Client: The target is a BrnT family toxin from Pseudomonadota, possibly just one domain of it: MEFEWDPAKDEANRRKHGLSFFQAIRAFYGRPLTLPGREHNGELRSLTIGRIETLLVVSVVHTDRAGRTRLISARPASRRERELFHGFEAREN

The starting design is an 83-residue minibinder: SSAPYNEDGDGVVLYAIWLPDDDMEPVVEVELRVNGEEYPTTVDENIVTLELDQEPGESVEIEALVINEKGRESTFSLTLTYQ

In silico complex, binder last:
Amino acid sequence: MEFEWDPAKDEANRRKHGLSFFQAIRAFYGRPLTLPGREHNGELRSLTIGRIETLLVVSVVHTDRAGRTRLISARPASRRERELFHGFEAREN
Amino acid sequence: SSAPYNEDGDGVVLYAIWLPDDDMEPVVEVELRVNGEEYPTTVDENIVTLELDQEPGESVEIEALVINEKGRESTFSLTLTYQ
Repeated sequence: MEFEWDPAKDEANRRKHGLSFFQAIRAFYGRPLTLPGREHNGELRSLTIGRIETLLVVSVVHTDRAGRTRLISARPASRRERELFHGFEAREN
Repeated sequence: SSAPYNEDGDGVVLYAIWLPDDDMEPVVEVELRVNGEEYPTTVDENIVTLELDQEPGESVEIEALVINEKGRESTFSLTLTYQ
């Protein structure tokens, strides 16, 4: 999986959430949970919920750009997002 | 890209759909239809869940009317296929 992002959005995300996009790509490793979303200005956006550290679950907004995963925002997962992720993570497959 | 979130496998397929906020306002109401029929649901932090009785390979059409805190309405549709 290949990742890309706008450096200005990465900087803004670090200031707002304390999380860089480079740290956030770890959410796509292991068993991430990806929720379908909808188009925004002709671009389909999705939400990926994943664990980046033992006690840290994050939510990443992303889109597909010519086969690359473009990161748009990343933040700590909300209560509902954590509930869904923990239920998903508890499944054995 | 999106797989169903299936919790127990007893012929019930669980989906979660993320409803991003176009105006930076939280979504407070959603009206869902599954294959044209109303599907009672609630939105919680811009997420709705559906429990569908799908067989593998079966598709359903989802239509959603989304209302945010400022009363702005938007609509979208999607197809959910149990793979």

Where does it sit?

Consultant: Its second strand pairs with the target's backbone at Pro36, beside a hydrophobic patch that includes the target's Leu35, Leu47, Val61 and Leu84. The target's Arg38 lies on one side, and its Arg79 and Arg80 on the other. All structures and outcomes here are computed, so every binding effect is a prediction rather than a measurement.

Client: Each variant mutates the incumbent, the best binder so far. How would you classify Ser2 to Lys?

Consultant: Affinity-reducing, by prediction. Ser2, in the binder's opening loop, rests against the target's Pro36, whereas lysine finds no lasting partner. A long, charged side chain probably suits that small nonpolar ring poorly. The starting design remains the incumbent.

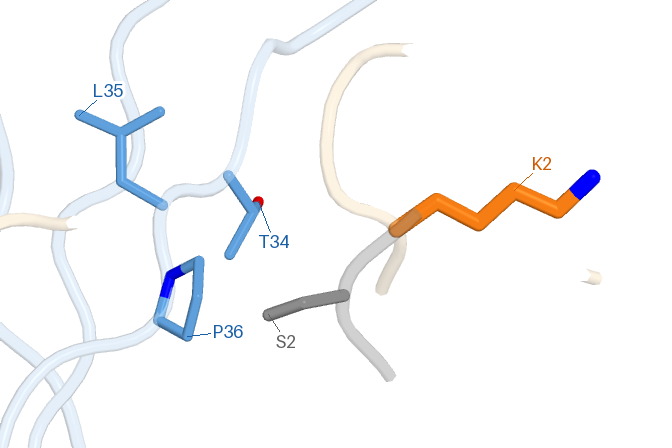
Ser2 to Lys near the target's Thr34, Leu35 and Pro36, with the old side chain gray, the new one orange and target residues blue. Each close-up shows one of several predicted models, with close polar atoms joined by dashes; the text goes by what most predictions agree on, which may be fewer bonds.

Client: Is complex formation favoured or disfavoured by Pro20 to Asp?

Consultant: Favoured in the model, so this becomes the incumbent. Both residues lie against the target's Arg38 from the loop after strand 2, but aspartate adds a backbone hydrogen bond to it. Replacing proline frees a backbone NH and loosens the loop, which may allow that bond.

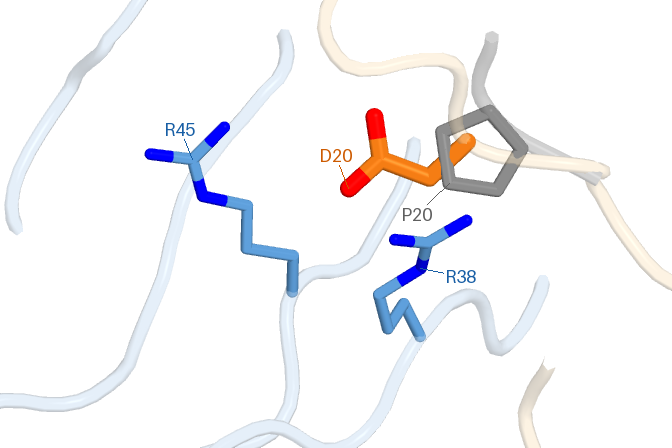
Pro20 to Asp beside the target's Arg38 and Arg45.

Client: If we change Trp18 to Asn, do we lose affinity?

Consultant: Yes, predicted affinity falls sharply, and the incumbent stays. On strand 2, tryptophan covers the target's Leu35, Arg45, Ser46, Leu47 and Val61 while its backbone pairs with Pro36. Asparagine holds none of these, and the binder shifts. In this sequence, the large ring seems to anchor the pose.

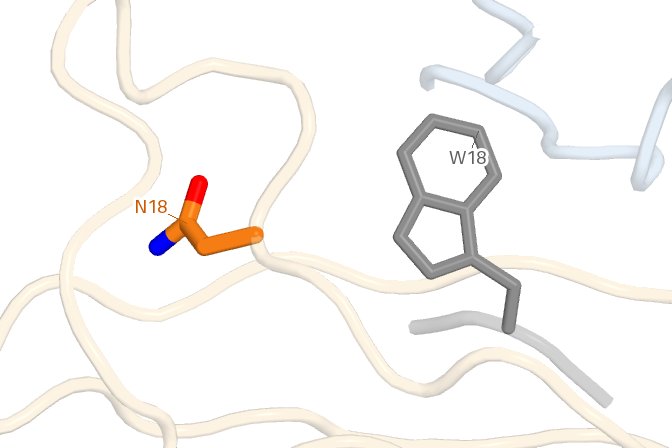
Trp18 to Asn, with the old binder laid onto the new pose and no target residue close enough to draw.

Client: Does the Ala16 to Pro variant show enhanced affinity over the incumbent?

Consultant: No, computed affinity is greatly diminished. Ala16, also on strand 2, touches the target's Leu35. Proline reaches both Leu35 and Leu84, but the pose moves and the binder's Ser2 and Tyr5 lose contacts. Lacking a backbone NH, proline probably distorts the strand.

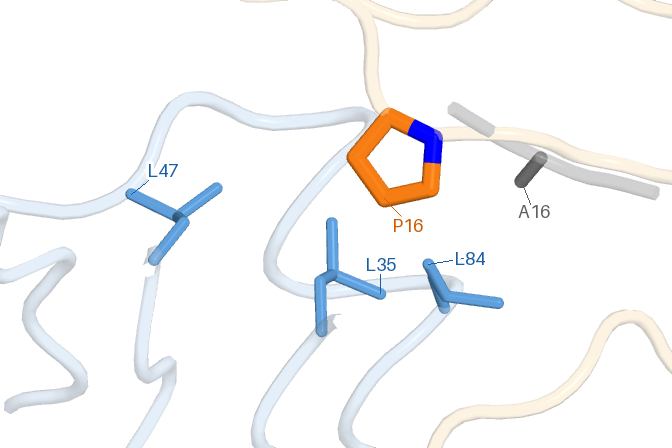
Ala16 to Pro near the target's Leu35, Leu47 and Leu84, with the old binder laid onto the new pose.

Client: Frankly, is Asp22 to Gly bad news for binding?

Consultant: No, the prediction is neutral, and Asp22 stays. This loop residue forms a salt bridge with the target's Arg38, while glycine only grazes Arg38 and His40. The bridge apparently adds little, perhaps because water competes for exposed charges.

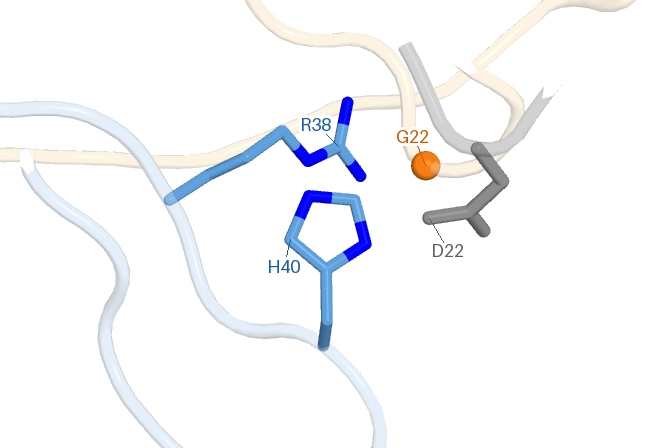
Asp22 to Gly near the target's Arg38 and His40.

Client: How would you classify Asp20 to Ser, Glu45 to Asp and Val66 to Leu together?

Consultant: As affinity-reducing in the model, so none is kept. Ser20 gives up the contacts with the target's Arg38, although Leu66 on strand 5 now meets it. The shorter Asp45, in a loop, still reaches the target's Ser78 and Arg80 but loses the salt bridge to Arg79 and the hydrogen bonds to the backbone there. No single mutation can be blamed.

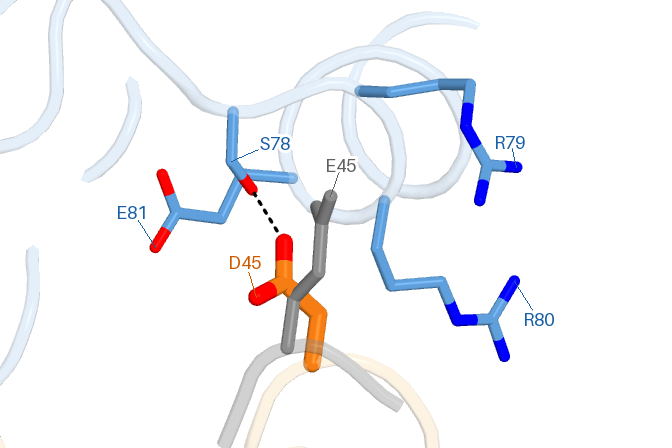
Glu45 to Asp beside the target's Ser78, Arg79, Arg80 and Glu81.

Client: Does Glu45 to Arg favour or disfavour the complex?

Consultant: It is predicted to disfavour it, so Glu45 stays. Glutamate hydrogen-bonds to the target's Ser78 and the backbone of Arg79 and Arg80, and pairs with Arg79's charge. Arginine merely leans on Arg80, and the binder's Asp44 loses its bridge to Arg79 too. This positive helix start likely wants an acid.

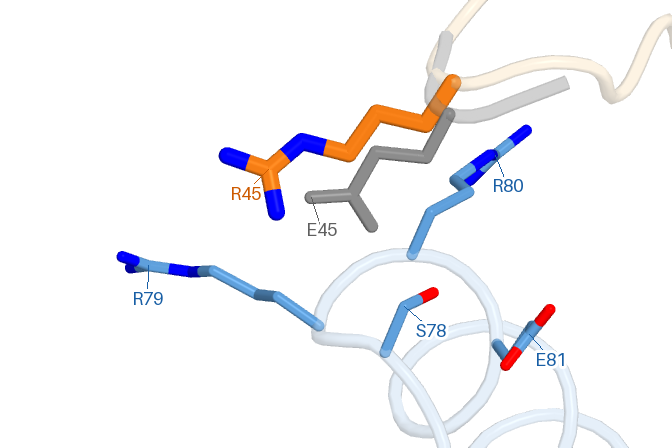
Glu45 to Arg beside the target's Ser78, Arg79, Arg80 and Glu81.

Client: Do we lose affinity by combining Ser2 to Pro, Trp18 to Asn and Met24 to Glu?

Consultant: No, we gain predicted affinity, and all three enter the incumbent. Pro2 keeps the contact with the target's Pro36. This time Asn18 retains the backbone pairing with Pro36 and touches the target's Leu47. Glu24, in a loop where methionine had no steady partner, forms a salt bridge with the target's Lys16. Since Asn18 alone fared badly, its companions presumably compensate, though their shares are unknown.

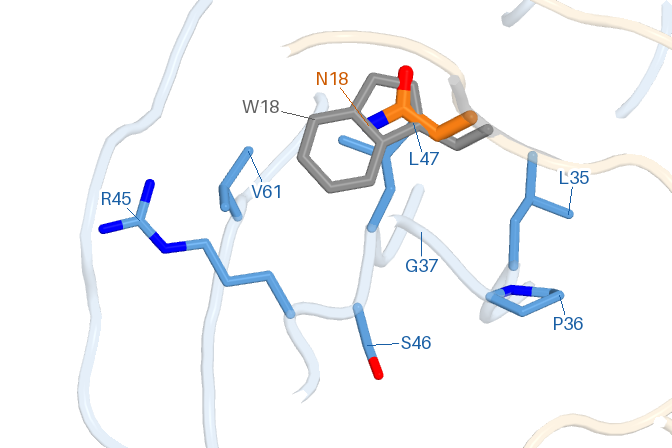
Trp18 to Asn among the target's Leu35, Pro36, Arg45, Leu47 and Val61.

Client: Does Ala3 to Gly enhance affinity over this incumbent?

Consultant: No, modelled affinity is comparable, and Ala3 stays. Either residue just brushes the target's Thr34 from the opening loop, so the methyl group seems to matter little.

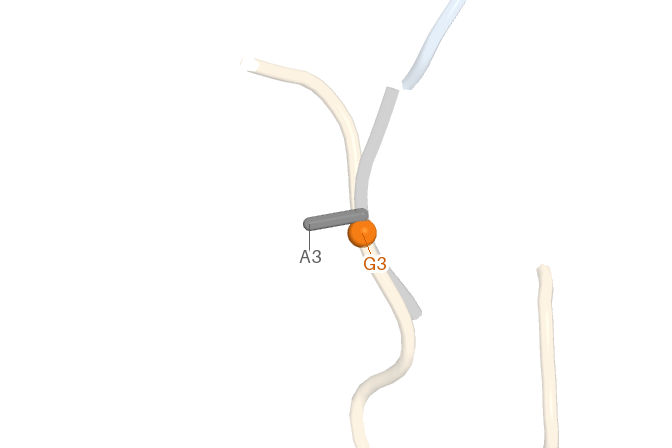
Ala3 to Gly, with no target residue close enough to draw.

Client: Is Asp22 to Asn bad news for binding?

Consultant: No, it is expected to be neutral, leaving the incumbent unchanged. Asp22 now pairs with the target's Arg45. The uncharged amide drops that bridge, while the binder's Asp21 settles against the target's Arg38. As with glycine, the charge here looks dispensable.

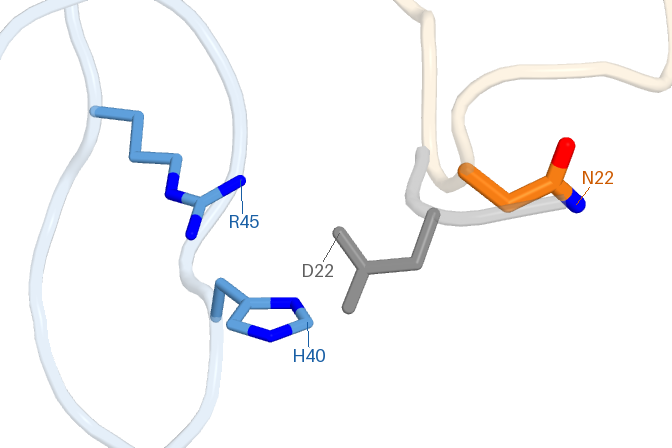
Asp22 to Asn near the target's His40 and Arg45.

Client: Which class does Asn6 to Gln fall into?

Consultant: Neutral, by prediction, so Asn6 stays. From strand 1, both amides only skim the target's Arg91, and the extra length gains nothing evident.

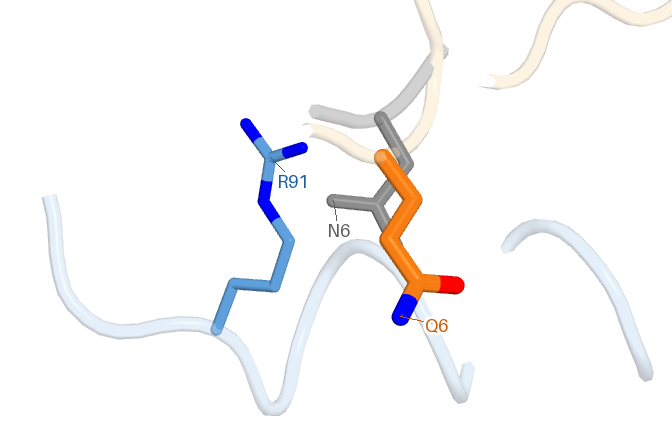
Asn6 to Gln near the target's Arg91.

Client: Is complex formation helped or hindered by Val66 to Tyr?

Consultant: Strongly hindered in the model, and the mutation is dropped. Valine hardly reaches the target's Arg38, whereas tyrosine hydrogen-bonds to it. But the binder shifts, and its Asn18 loses the target's Pro36 and Leu47. The bulky ring may gain one bond at the expense of the strand pairing.

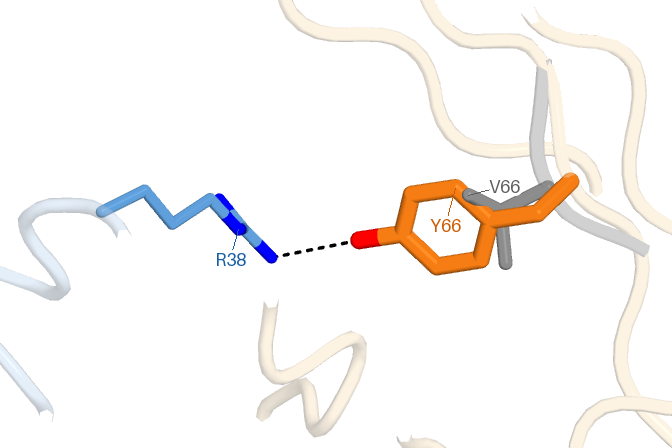
Val66 to Tyr near the target's Arg38, with the old binder laid onto the new pose.

Client: If we change Asp20 to Met, does affinity fall?

Consultant: No, predicted affinity rises, making this the incumbent. Asp20 by now bridges to the target's Arg75, while methionine only grazes Arg75 and Arg38. Elsewhere, the binder's Tyr5 and Asn6 gain hydrogen bonds to the target's Arg91, and Asp21 packs against Arg38. Methionine's own contacts don't explain the gain, so the effect may be indirect.

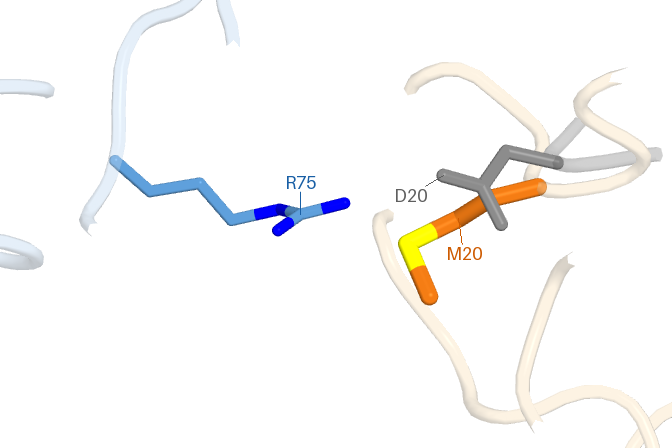
Asp20 to Met near the target's Arg75.

Client: Is affinity enhanced by Asp23 to Trp, Asp44 to Gln and Asn46 to Gln together?

Consultant: No, it is predicted to be much diminished, with no reliable pose, so none is kept. Among these loop residues, Asp23 scarcely meets the target's Lys16, Asp44 bridges to its Arg79 and Arg80, and Asn46 hydrogen-bonds to its Glu81. Lost charge or added bulk could be responsible, but the mutations can't be separated.

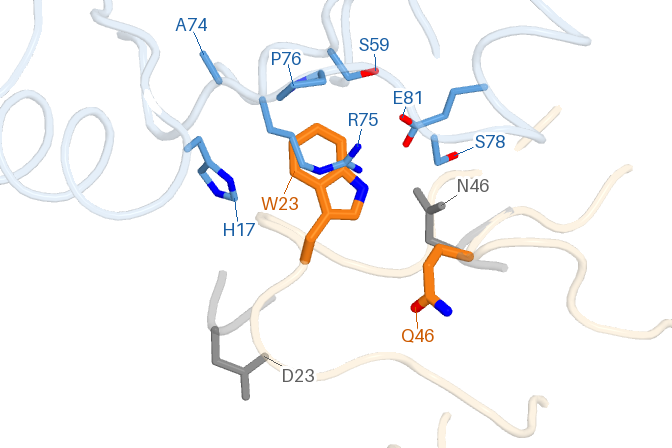
Asp23 to Trp and Asn46 to Gln, laid onto the earlier design's pose, near the target's His17, Arg75, Ser78 and Glu81.

Client: On the present incumbent, is Glu45 to Arg bad news?

Consultant: Yes, predicted binding suffers badly, and Glu45 stays. Glutamate still holds the target's Ser78, Arg79 and Arg80, while the arginine variant can't be placed with confidence. Charge repulsion would fit both tests of this mutation.

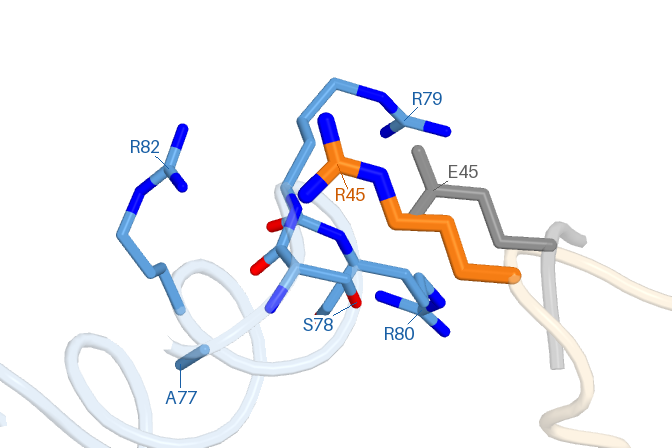
Glu45 to Arg, laid onto the earlier design's pose, near the target's Ser78, Arg79, Arg80 and Arg82.

Client: How would you classify Asn18 to Leu?

Consultant: Strongly affinity-reducing in the model, so Asn18 stays. Asparagine pairs with the target's Pro36 backbone and touches Leu47, whereas leucine yields no trustworthy complex. Tryptophan once fitted here, so hydrophobicity alone is an unlikely cause, and the contacts leave the result unexplained.

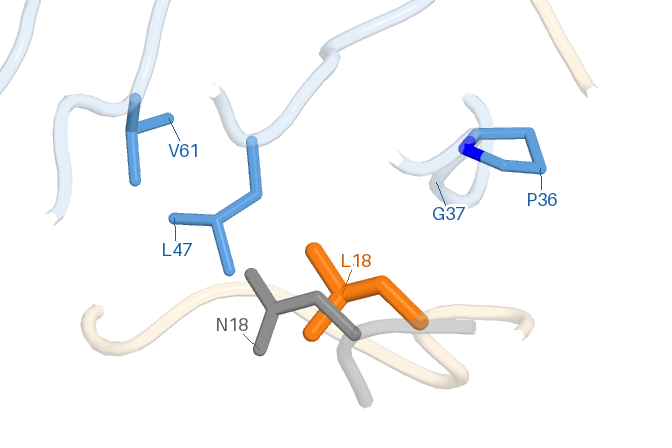
Asn18 to Leu near the target's Pro36, Gly37, Leu47 and Val61.

Client: Is the complex favoured by Ile17 to Val, Asp21 to Asn and Ile47 to Val together?

Consultant: It is heavily disfavoured by prediction, with the docking left uncertain, and the incumbent stands. Ile17 on strand 2 meets the target's Pro36, and Ile47 on strand 4 meets its Arg80, Glu81 and Leu84. Asp21 bridges to its Arg38 and hydrogen-bonds to His40. Trimming two packing side chains and removing a charge may each contribute.

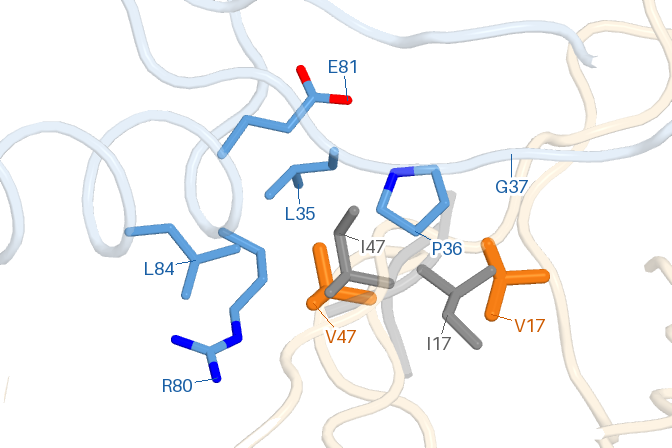
Ile47 to Val and Ile17 to Val, laid onto the earlier design's pose, near the target's Leu35, Pro36, Arg80 and Leu84.

Client: Do we lose affinity with Asp21 to Pro?

Consultant: Yes, expected affinity drops steeply, no dependable pose emerges, and Asp21 stays. Proline can't reproduce aspartate's polar bonds to the target's Arg38 and His40, and it may also bend the loop unfavourably.

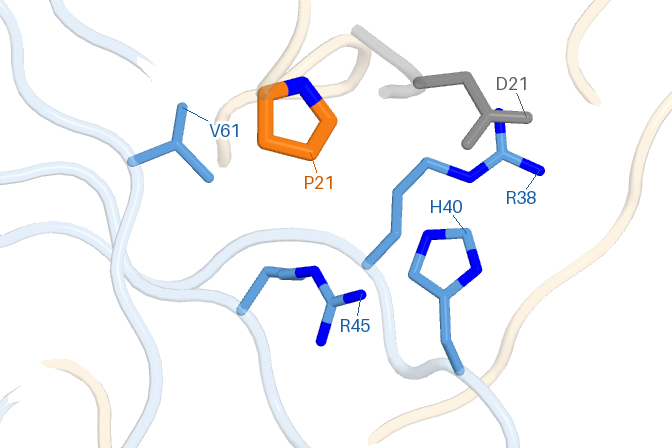
Asp21 to Pro, laid onto the earlier design's pose, near the target's Arg38, His40, Arg45 and Val61.

Client: Do Asn6 to Tyr, Asn18 to Asp and Glu24 to Asn together enhance affinity?

Consultant: No, computed affinity is far lower, and the binder's placement is unresolved. The mutations replace Asn6's hydrogen-bonding amide at the target's Arg91, put a charge near its Leu47, and remove the acid that engages its Lys16 and His17. Any of these could matter, and none is kept.

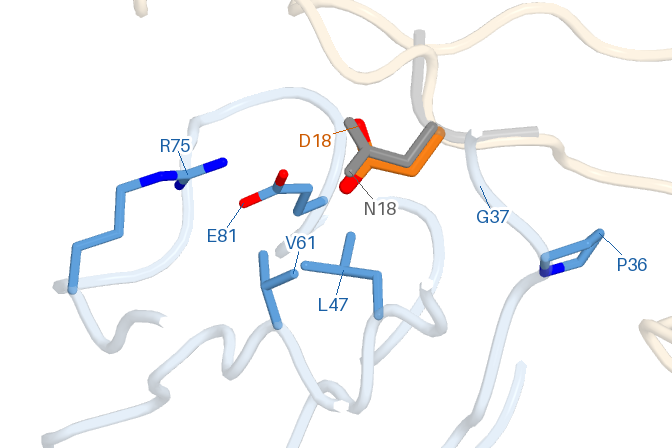
Asn18 to Asp, laid onto the earlier design's pose, near the target's Pro36, Leu47, Val61 and Arg75.

Client: Which design is best overall?

Consultant: The incumbent carrying Pro2, Asn18, Met20 and Glu24, which is predicted to bind far better than the start, with a confidently modelled interface: SPAPYNEDGDGVVLYAINLMDDDEEPVVEVELRVNGEEYPTTVDENIVTLELDQEPGESVEIEALVINEKGRESTFSLTLTYQ

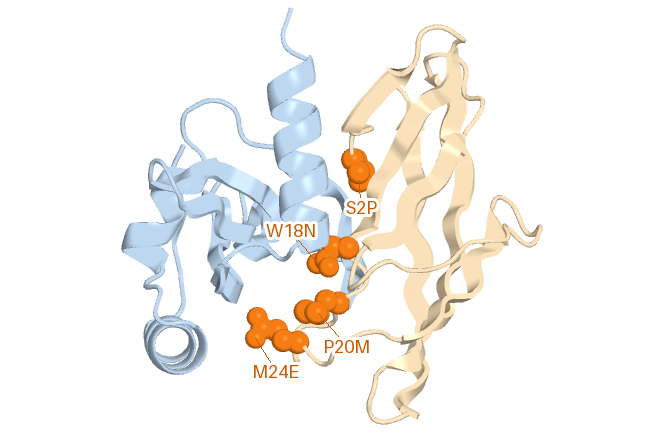
The final complex, with the target pale blue, the binder pale orange and side chains that differ from the start as orange spheres.

Client: What does this target want from a binder?

Consultant: The predictions favour an undistorted strand at binder positions 16 to 18, paired with the target's Pro36. Nonpolar Pro2, Ala16, Ile17 and Ile47 cover the target's Pro36, Leu35 and Leu84. Position 18 depends on context: tryptophan suits the early design, and asparagine is favoured only alongside Pro2 and Glu24.

Around that core, the models favour acids facing positive charges. The evidence is clearest for Glu45 at the target's Ser78 to Arg80. It is less direct for Asp21 at the target's Arg38 and His40, Glu24 at its Lys16, and Asp44 at its Arg79 and Arg80. The binder's Tyr5 and Asn6 add hydrogen bonds to the target's Arg91. Met20 is preferred despite little contact, while positions 3 and 22 tolerate the changes tried.

The predictions argue against lysine at binder position 2, proline at 16 or 21, leucine at 18, arginine at 45, and tyrosine at 66, where a new hydrogen bond comes with loss of the strand pairing.